Mutational analysis of a minibinder against a pentatricopeptide repeat-containing protein

The target is a pentatricopeptide repeat-containing protein from fabids.

Target sequence: MTMTQNLFGCSPIGQLAEAVKVLNGMGGAGCIPDFNSYGIVIGAISRARKTAEAVDLMKQMVVKYGLTPGQGTLVKLFAALRANREIWKAVEMIELLEKEGHSVEFESYEAVIEGCLEKHEYVLAGKVAMGMTERGFIPYIKSRQKIIEGLASIGEWKIACAVRQRFTSLKS

Starting binder sequence: QEREAVEKLFRQALELFQAGDGPAAEALFREMLKINSLEAFRIFEKNADDNPELWDFFEKVLIEQ

Predicted starting complex, target first:
């Protein structure tokens, strides 16, 4: 196991802060942390719901070092953002990852959509759904129905119709 | 009960639309929206795959509301 894997399963807040310091220290010593080390630390911090630190480390991983995040790590981060009701930050993270050339998988898109729907953020849910279709994914039928009906329920008729048209154009 | 009323108007509007009476069908579409706009949307969406021209017509009415 790498030096950062010794921190796996730690619960105390002080131990999570030390994991973050170890990652930063590796950079300061001229070592570029690998994606496994980022994945373990981001996963642990996400499980502790420390989403601000997890987002900062993900940005460091992706933007500063150009590392590709594991999909399991992304799923954990998005689950934590959803649990903290920080869905706007989750959408911004999708946009950042895509801007930097990294793929976001179906499970992560659906988790963010579900979080948007839980907060009744139907315009945001529609935005995520439109973006995932550009990557070749189609949301679950239930998600599609909820997005369109939610948009209709708040009078966003133009968006509801545009989203429906997008889904219809891709089914055949 | 609003759902039943909207469904009845939908059937009448569909018949008028298929008969080529767009203005009469549009009047019924607008009545459905006044009764319950979400239920109107639901029934048109449910029937849209089988009636794409009807959906396009309804979409125009809906957006103008």

All structures and effects on binding described here are computed, not measured.

1. The first design mutates binder serine 37 to leucine and alanine 48 to glycine, both in helix 3. Ser37 rests against target Trp157, while Ala48 only grazes target Arg164. The pair is predicted to be damaging, and the starting binder remains the incumbent. No reliable bound arrangement emerges, so contacts cannot explain the result. Glycine may loosen the helix, but its effect cannot be separated from that of leucine.

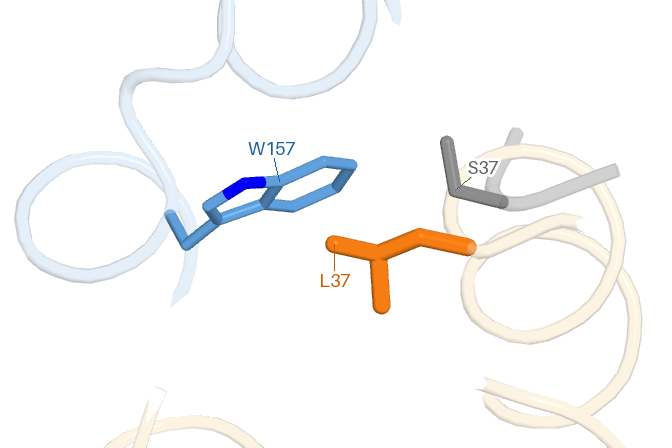
Serine 37 to leucine beside target Trp157, with the old side chain in gray, the new one in orange and the target in blue. The close-ups each come from a single predicted structure, whose polar contacts are dashed; only those that persist from model to model count as bonds in the text.

2. Binder glutamate 45 is changed to leucine and glutamate 59 to proline. Glu45, in helix 3, lies near the like charge of target Glu149; Glu59, in helix 4, touches target Cys161. This design scores below the incumbent and cannot be placed confidently on the target. Proline lacks a backbone amide hydrogen and probably disrupts helix 4, which could outweigh any relief of charge repulsion.

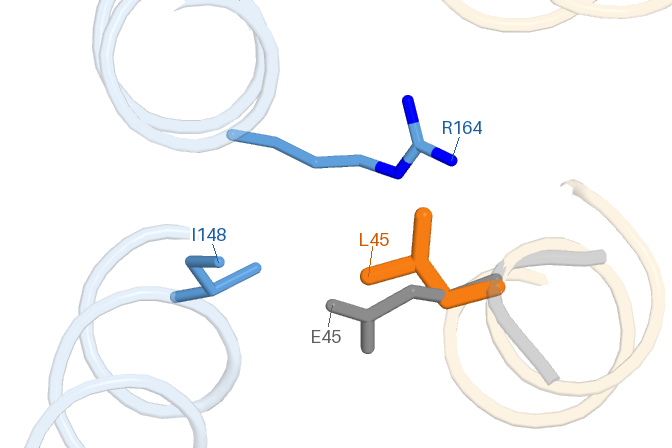
Glutamate 45 to leucine, overlaid on the earlier design's pose, with target Ile148 and Arg164.

3. In binder helix 4, tryptophan 55 is mutated to phenylalanine and isoleucine 63 to asparagine. Trp55 lies against target Cys161 and Arg164, and Ile63 against target Lys158. The result is a poorer predicted binder than the incumbent, with an uncertain binding mode. Both mutations remove nonpolar surface, and either could be responsible.

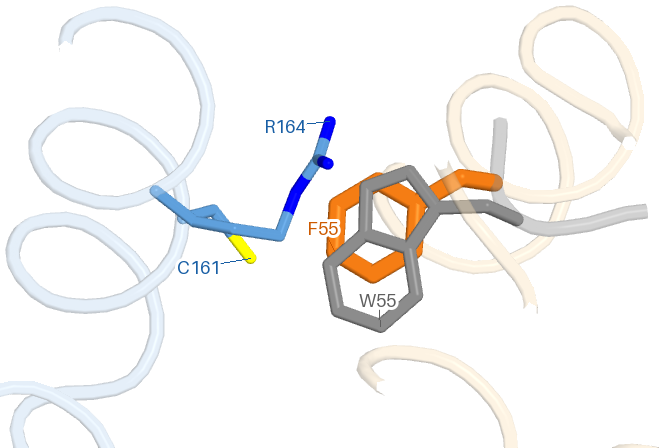
Tryptophan 55 to phenylalanine, with target Cys161 and Arg164.

4. This design changes binder glutamate 45 to aspartate, near target Glu149, and leucine 62 to isoleucine, where helix 4 meets target Trp157. The pair is predicted to be tolerated, scoring about level with the incumbent, and is not adopted. Asp45 forms a salt bridge with target Arg164, Ile62 keeps the tryptophan contact, and binder Ile63 reaches target Cys161. Binder Asp49 loses its salt bridge to target Lys171, so gains and losses may cancel.

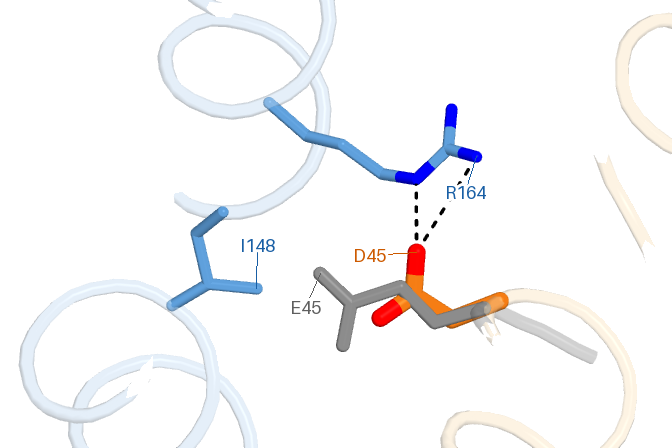
Glutamate 45 to aspartate, with target Ile148 and Arg164.

5. The sole mutation is binder leucine 62 to valine, at a contact with target Trp157. It is predicted to be harmful and is discarded. The modelled complex is too uncertain to assign contacts. Valine is shorter than both leucine and isoleucine and may fail to cover the indole ring.

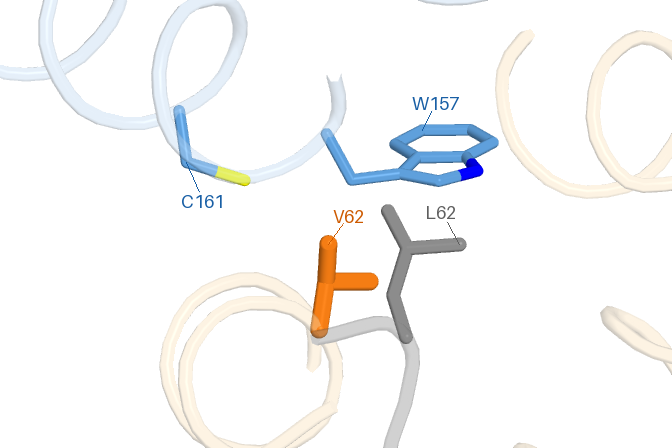
Leucine 62 to valine, with target Trp157 and Cys161.

6. In binder helix 3, leucine 38 is changed to isoleucine and phenylalanine 41 to leucine. Leu38 touches target Ala152, and Phe41 sits among target Ile148, Ala152, Trp157 and Ala160. The design scores below the incumbent and yields no dependable complex. Leucine plausibly fills this hydrophobic patch less well than an aromatic ring, although altered branching at position 38 could also contribute.

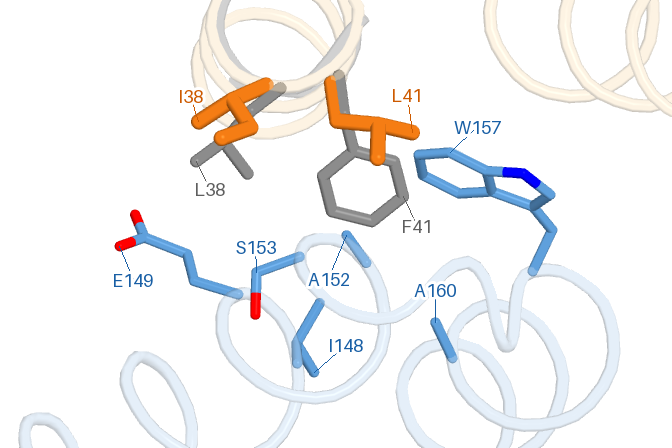
Phenylalanine 41 to leucine and leucine 38 to isoleucine, overlaid on the earlier pose, with target Ile148, Ala152, Trp157 and Ala160.

7. Binder leucine 38 is mutated to tyrosine and isoleucine 63 to phenylalanine. The original residues contact target Ala152 and Lys158, respectively. Together the mutations are predicted to be damaging, and the incumbent stands. The binder's placement is unresolved; one or both rings may be too bulky for sites occupied by aliphatic side chains.

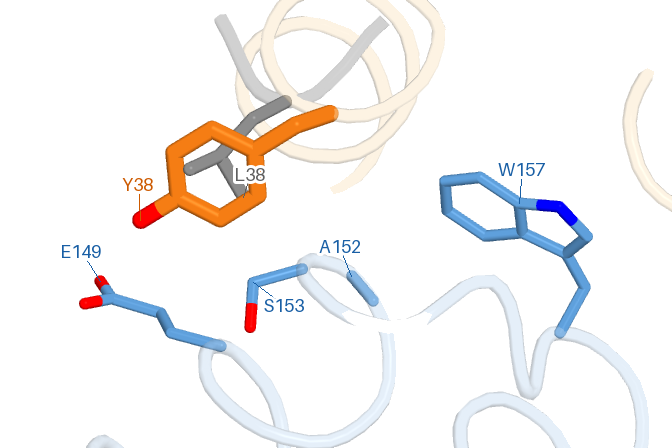
Leucine 38 to tyrosine, with target Glu149, Ala152, Ser153 and Trp157.

8. Binder serine 37, which touches target Trp157, is mutated to lysine. This design scores far above the incumbent and replaces it. Lys37 also lies against Trp157, and binder Glu45 gains a salt bridge with target Arg164. Lysine may suit the indole because it offers both a long methylene chain and a positive charge that aromatic rings attract, though such a cation–π interaction is only an inference.

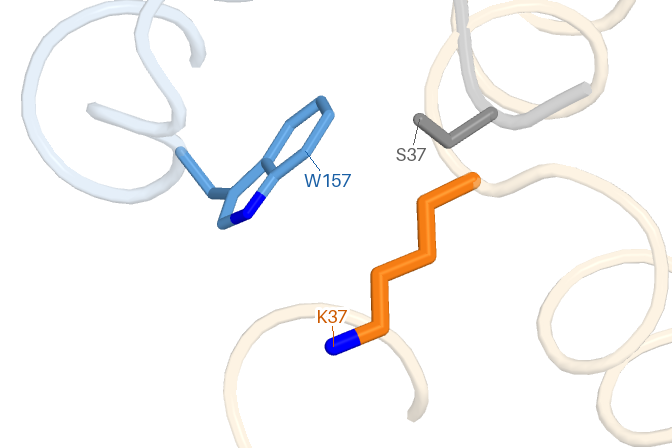
Serine 37 to lysine, with target Trp157.

9. With Lys37 in place, binder leucine 62 is changed to valine and isoleucine 63 to leucine, at contacts with target Trp157 and Lys158, respectively. The outcome is a much poorer predicted binder than the incumbent, lacking a trustworthy bound model. Valine was unfavorable alone in design 5 and may account for much of the loss, leaving the effect of Leu63 unknown.

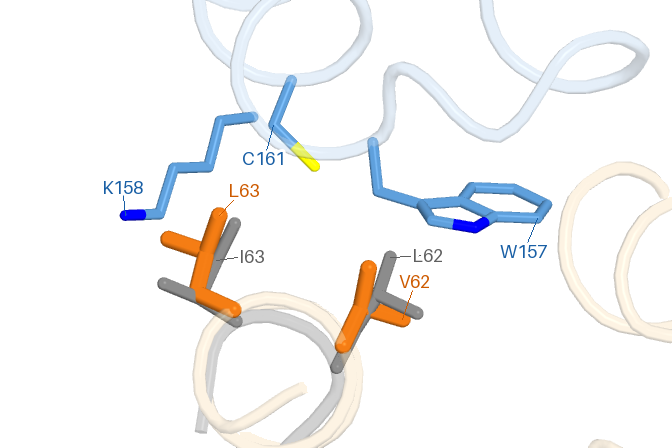
Leucine 62 to valine and isoleucine 63 to leucine, with target Trp157, Lys158 and Cys161.

10. The same binder residues, adjoining target Trp157 and Lys158, now change as follows: leucine 62 to isoleucine and isoleucine 63 to asparagine. The combination is predicted to be very harmful and is dropped. Ile62 contacts both target residues, but Asn63 only brushes Lys158. Since Ile62 was tolerated in design 4, albeit with another mutation, suspicion falls on asparagine, a short polar side chain poorly suited to lysine's hydrocarbon stem.

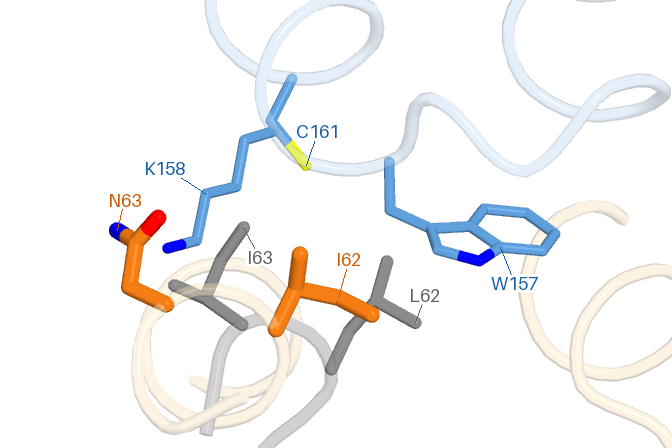
Leucine 62 to isoleucine and isoleucine 63 to asparagine, with target Trp157, Lys158 and Cys161.

11. In binder helix 4, aspartate 56 is mutated to lysine and glutamate 59 to serine. Asp56 has no persistent target contact, whereas Glu59 rests on target Cys161. The pair is predicted to be advantageous, and this design becomes the incumbent. Lys56 likewise finds no stable partner, and Ser59 only skims Cys161, so contacts do not explain the gain. Reduced negative charge on the helix might help, but neither mutation is tested alone.

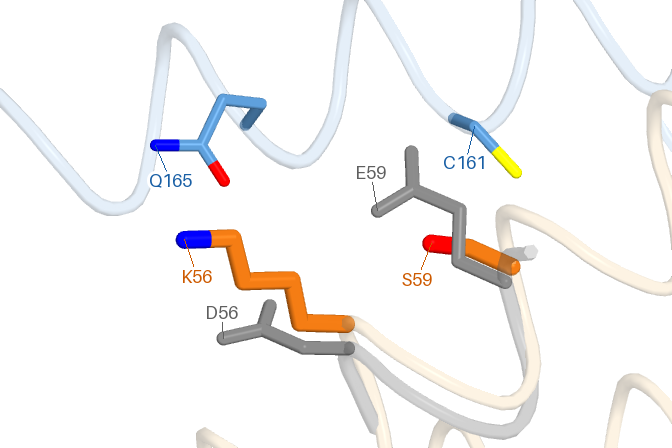
Glutamate 59 to serine and aspartate 56 to lysine, with target Cys161 and Gln165.

12. Binder lysine 37, lying against target Trp157, is changed to isoleucine. The design scores far below the incumbent, so lysine stays. Ile37 still touches Trp157, which suggests that nonpolar contact alone is insufficient. The charge, reach or flexibility of lysine probably supplies something that a branched hydrocarbon cannot.

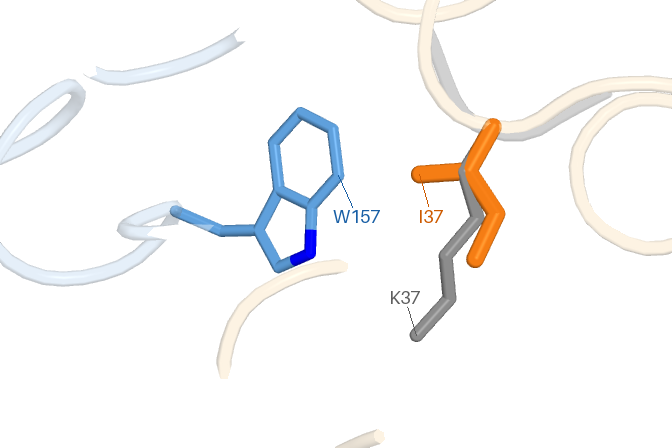
Lysine 37 to isoleucine, with target Trp157.

13. Binder glutamate 45 is mutated to aspartate and tryptophan 55 to phenylalanine. In the incumbent, Glu45 touches target Ile148 and Arg164, forming a salt bridge with the latter, and Trp55 meets target Cys161 and Arg164. This is a better predicted binder and takes over as the incumbent. Asp45 keeps the salt bridge, while Phe55 retains the tryptophan's partners and adds target Gln165. Binder Ala48 now rests on target Arg164, and binder Asp49 and Ser59 hydrogen-bond to target Thr168 and Gln165, respectively, although binder Ile63 loses contact with target Cys161. The smaller side chains may let the helices settle closer. Each appeared earlier in another pairing without benefit, so the gain may depend on context.

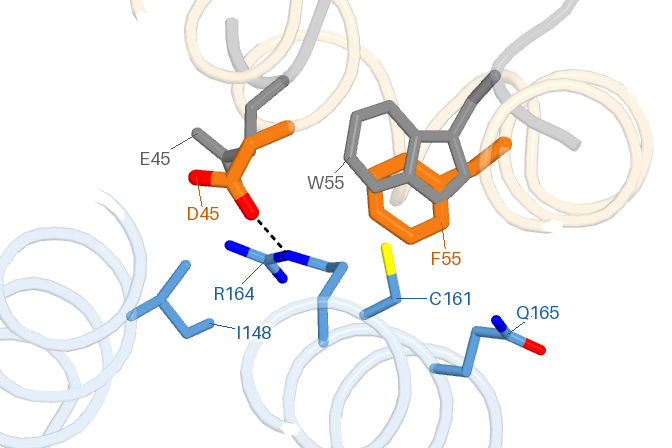
Tryptophan 55 to phenylalanine and glutamate 45 to aspartate, with target Ile148, Cys161, Arg164 and Gln165.

14. This design changes binder lysine 37 to leucine and leucine 38 to tyrosine. Both original residues contact target Trp157, and Leu38 also meets target Ala152. The pair is predicted to be severely damaging and is not kept. No convincing complex is obtained. Losing lysine was costly in design 12 and Tyr38 featured in the poorer design 7, so both may contribute.

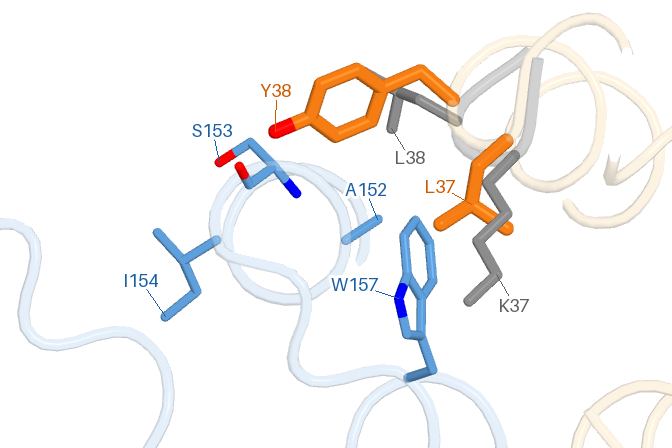
Lysine 37 to leucine and leucine 38 to tyrosine, overlaid on the earlier pose, with target Ala152, Ser153, Ile154 and Trp157.

15. Binder phenylalanine 41 is mutated to tyrosine and aspartate 49 to proline. Phe41 occupies the patch of target Ile148, Ala152, Trp157 and Ala160, while Asp49 makes a salt bridge with target Arg164 and a hydrogen bond with target Thr168. Scoring far below the incumbent, the design is set aside. Its bound geometry is uncertain. Tyrosine may bury a hydroxyl among nonpolar groups, and proline removes the carboxylate and may distort helix 3.

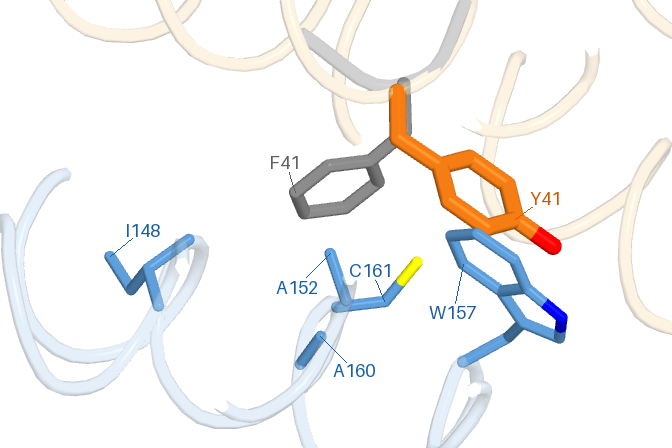
Phenylalanine 41 to tyrosine, overlaid on the earlier pose, with target Ile148, Ala152, Trp157, Ala160 and Cys161.

16. Binder glutamine 1, in a loop, is changed to serine, and lysine 60, in helix 4, to glutamate. Neither consistently touches the target. The mutations are predicted to be harmless but bring no clear gain, and the incumbent is retained. The new residues also make no lasting contact, which probably explains the neutral result.

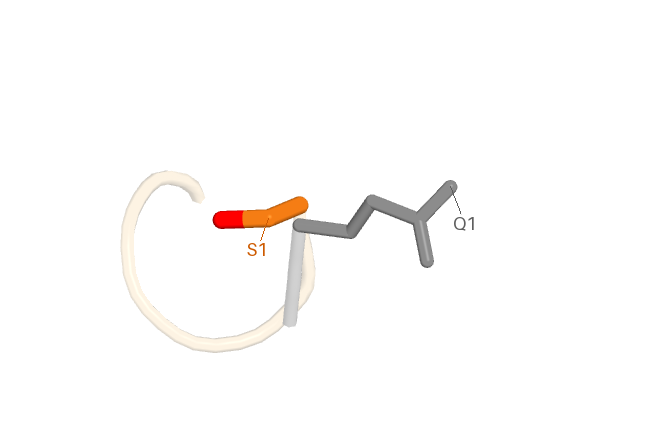
Glutamine 1 to serine, with no target residue near enough to be drawn.

The best design overall is design 13, which scores far above the starting binder and has a confidently predicted interface. It carries serine 37 to lysine, glutamate 45 to aspartate, tryptophan 55 to phenylalanine, aspartate 56 to lysine and glutamate 59 to serine.

Final binder sequence: QEREAVEKLFRQALELFQAGDGPAAEALFREMLKINKLEAFRIFDKNADDNPELFKFFSKVLIEQ

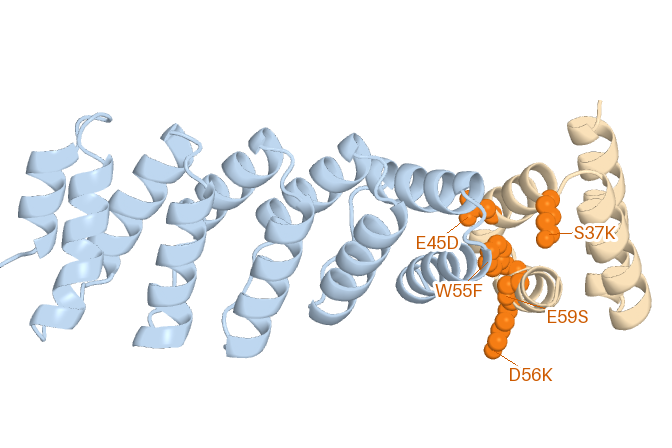
The whole final complex, with the target in pale blue, the binder in pale orange and side chains that differ from the start as orange spheres.

The predictions favor a binder whose helices 3 and 4 surround target Trp157 and its nonpolar neighbors. The clearest preference is for lysine at binder position 37, against the indole. Alongside it, the favored binder keeps Phe41 on target Ile148, Ala152, Trp157 and Ala160, and the aliphatic Leu38, Leu62 and Ile63 on target Ala152, Trp157 and Lys158, respectively.

On the polar part of the site, the favored model pairs binder Arg42 with target Glu149 and sets binder Asp45 and Asp49 against target Arg164, with Asp49 also reaching target Thr168. Binder Ala48 and the aromatic Phe55 adjoin that arginine, and Phe55 and the small Ser59 meet target Cys161 and Gln165.

Single mutations argue against isoleucine in place of binder Lys37 and against valine at position 62. With less certainty, because they were tested only in pairs, the predictions also disfavor proline or glycine in the contacting helices, leucine at 37, aromatic rings at 38 or 63, asparagine at 63 and replacement of Phe41.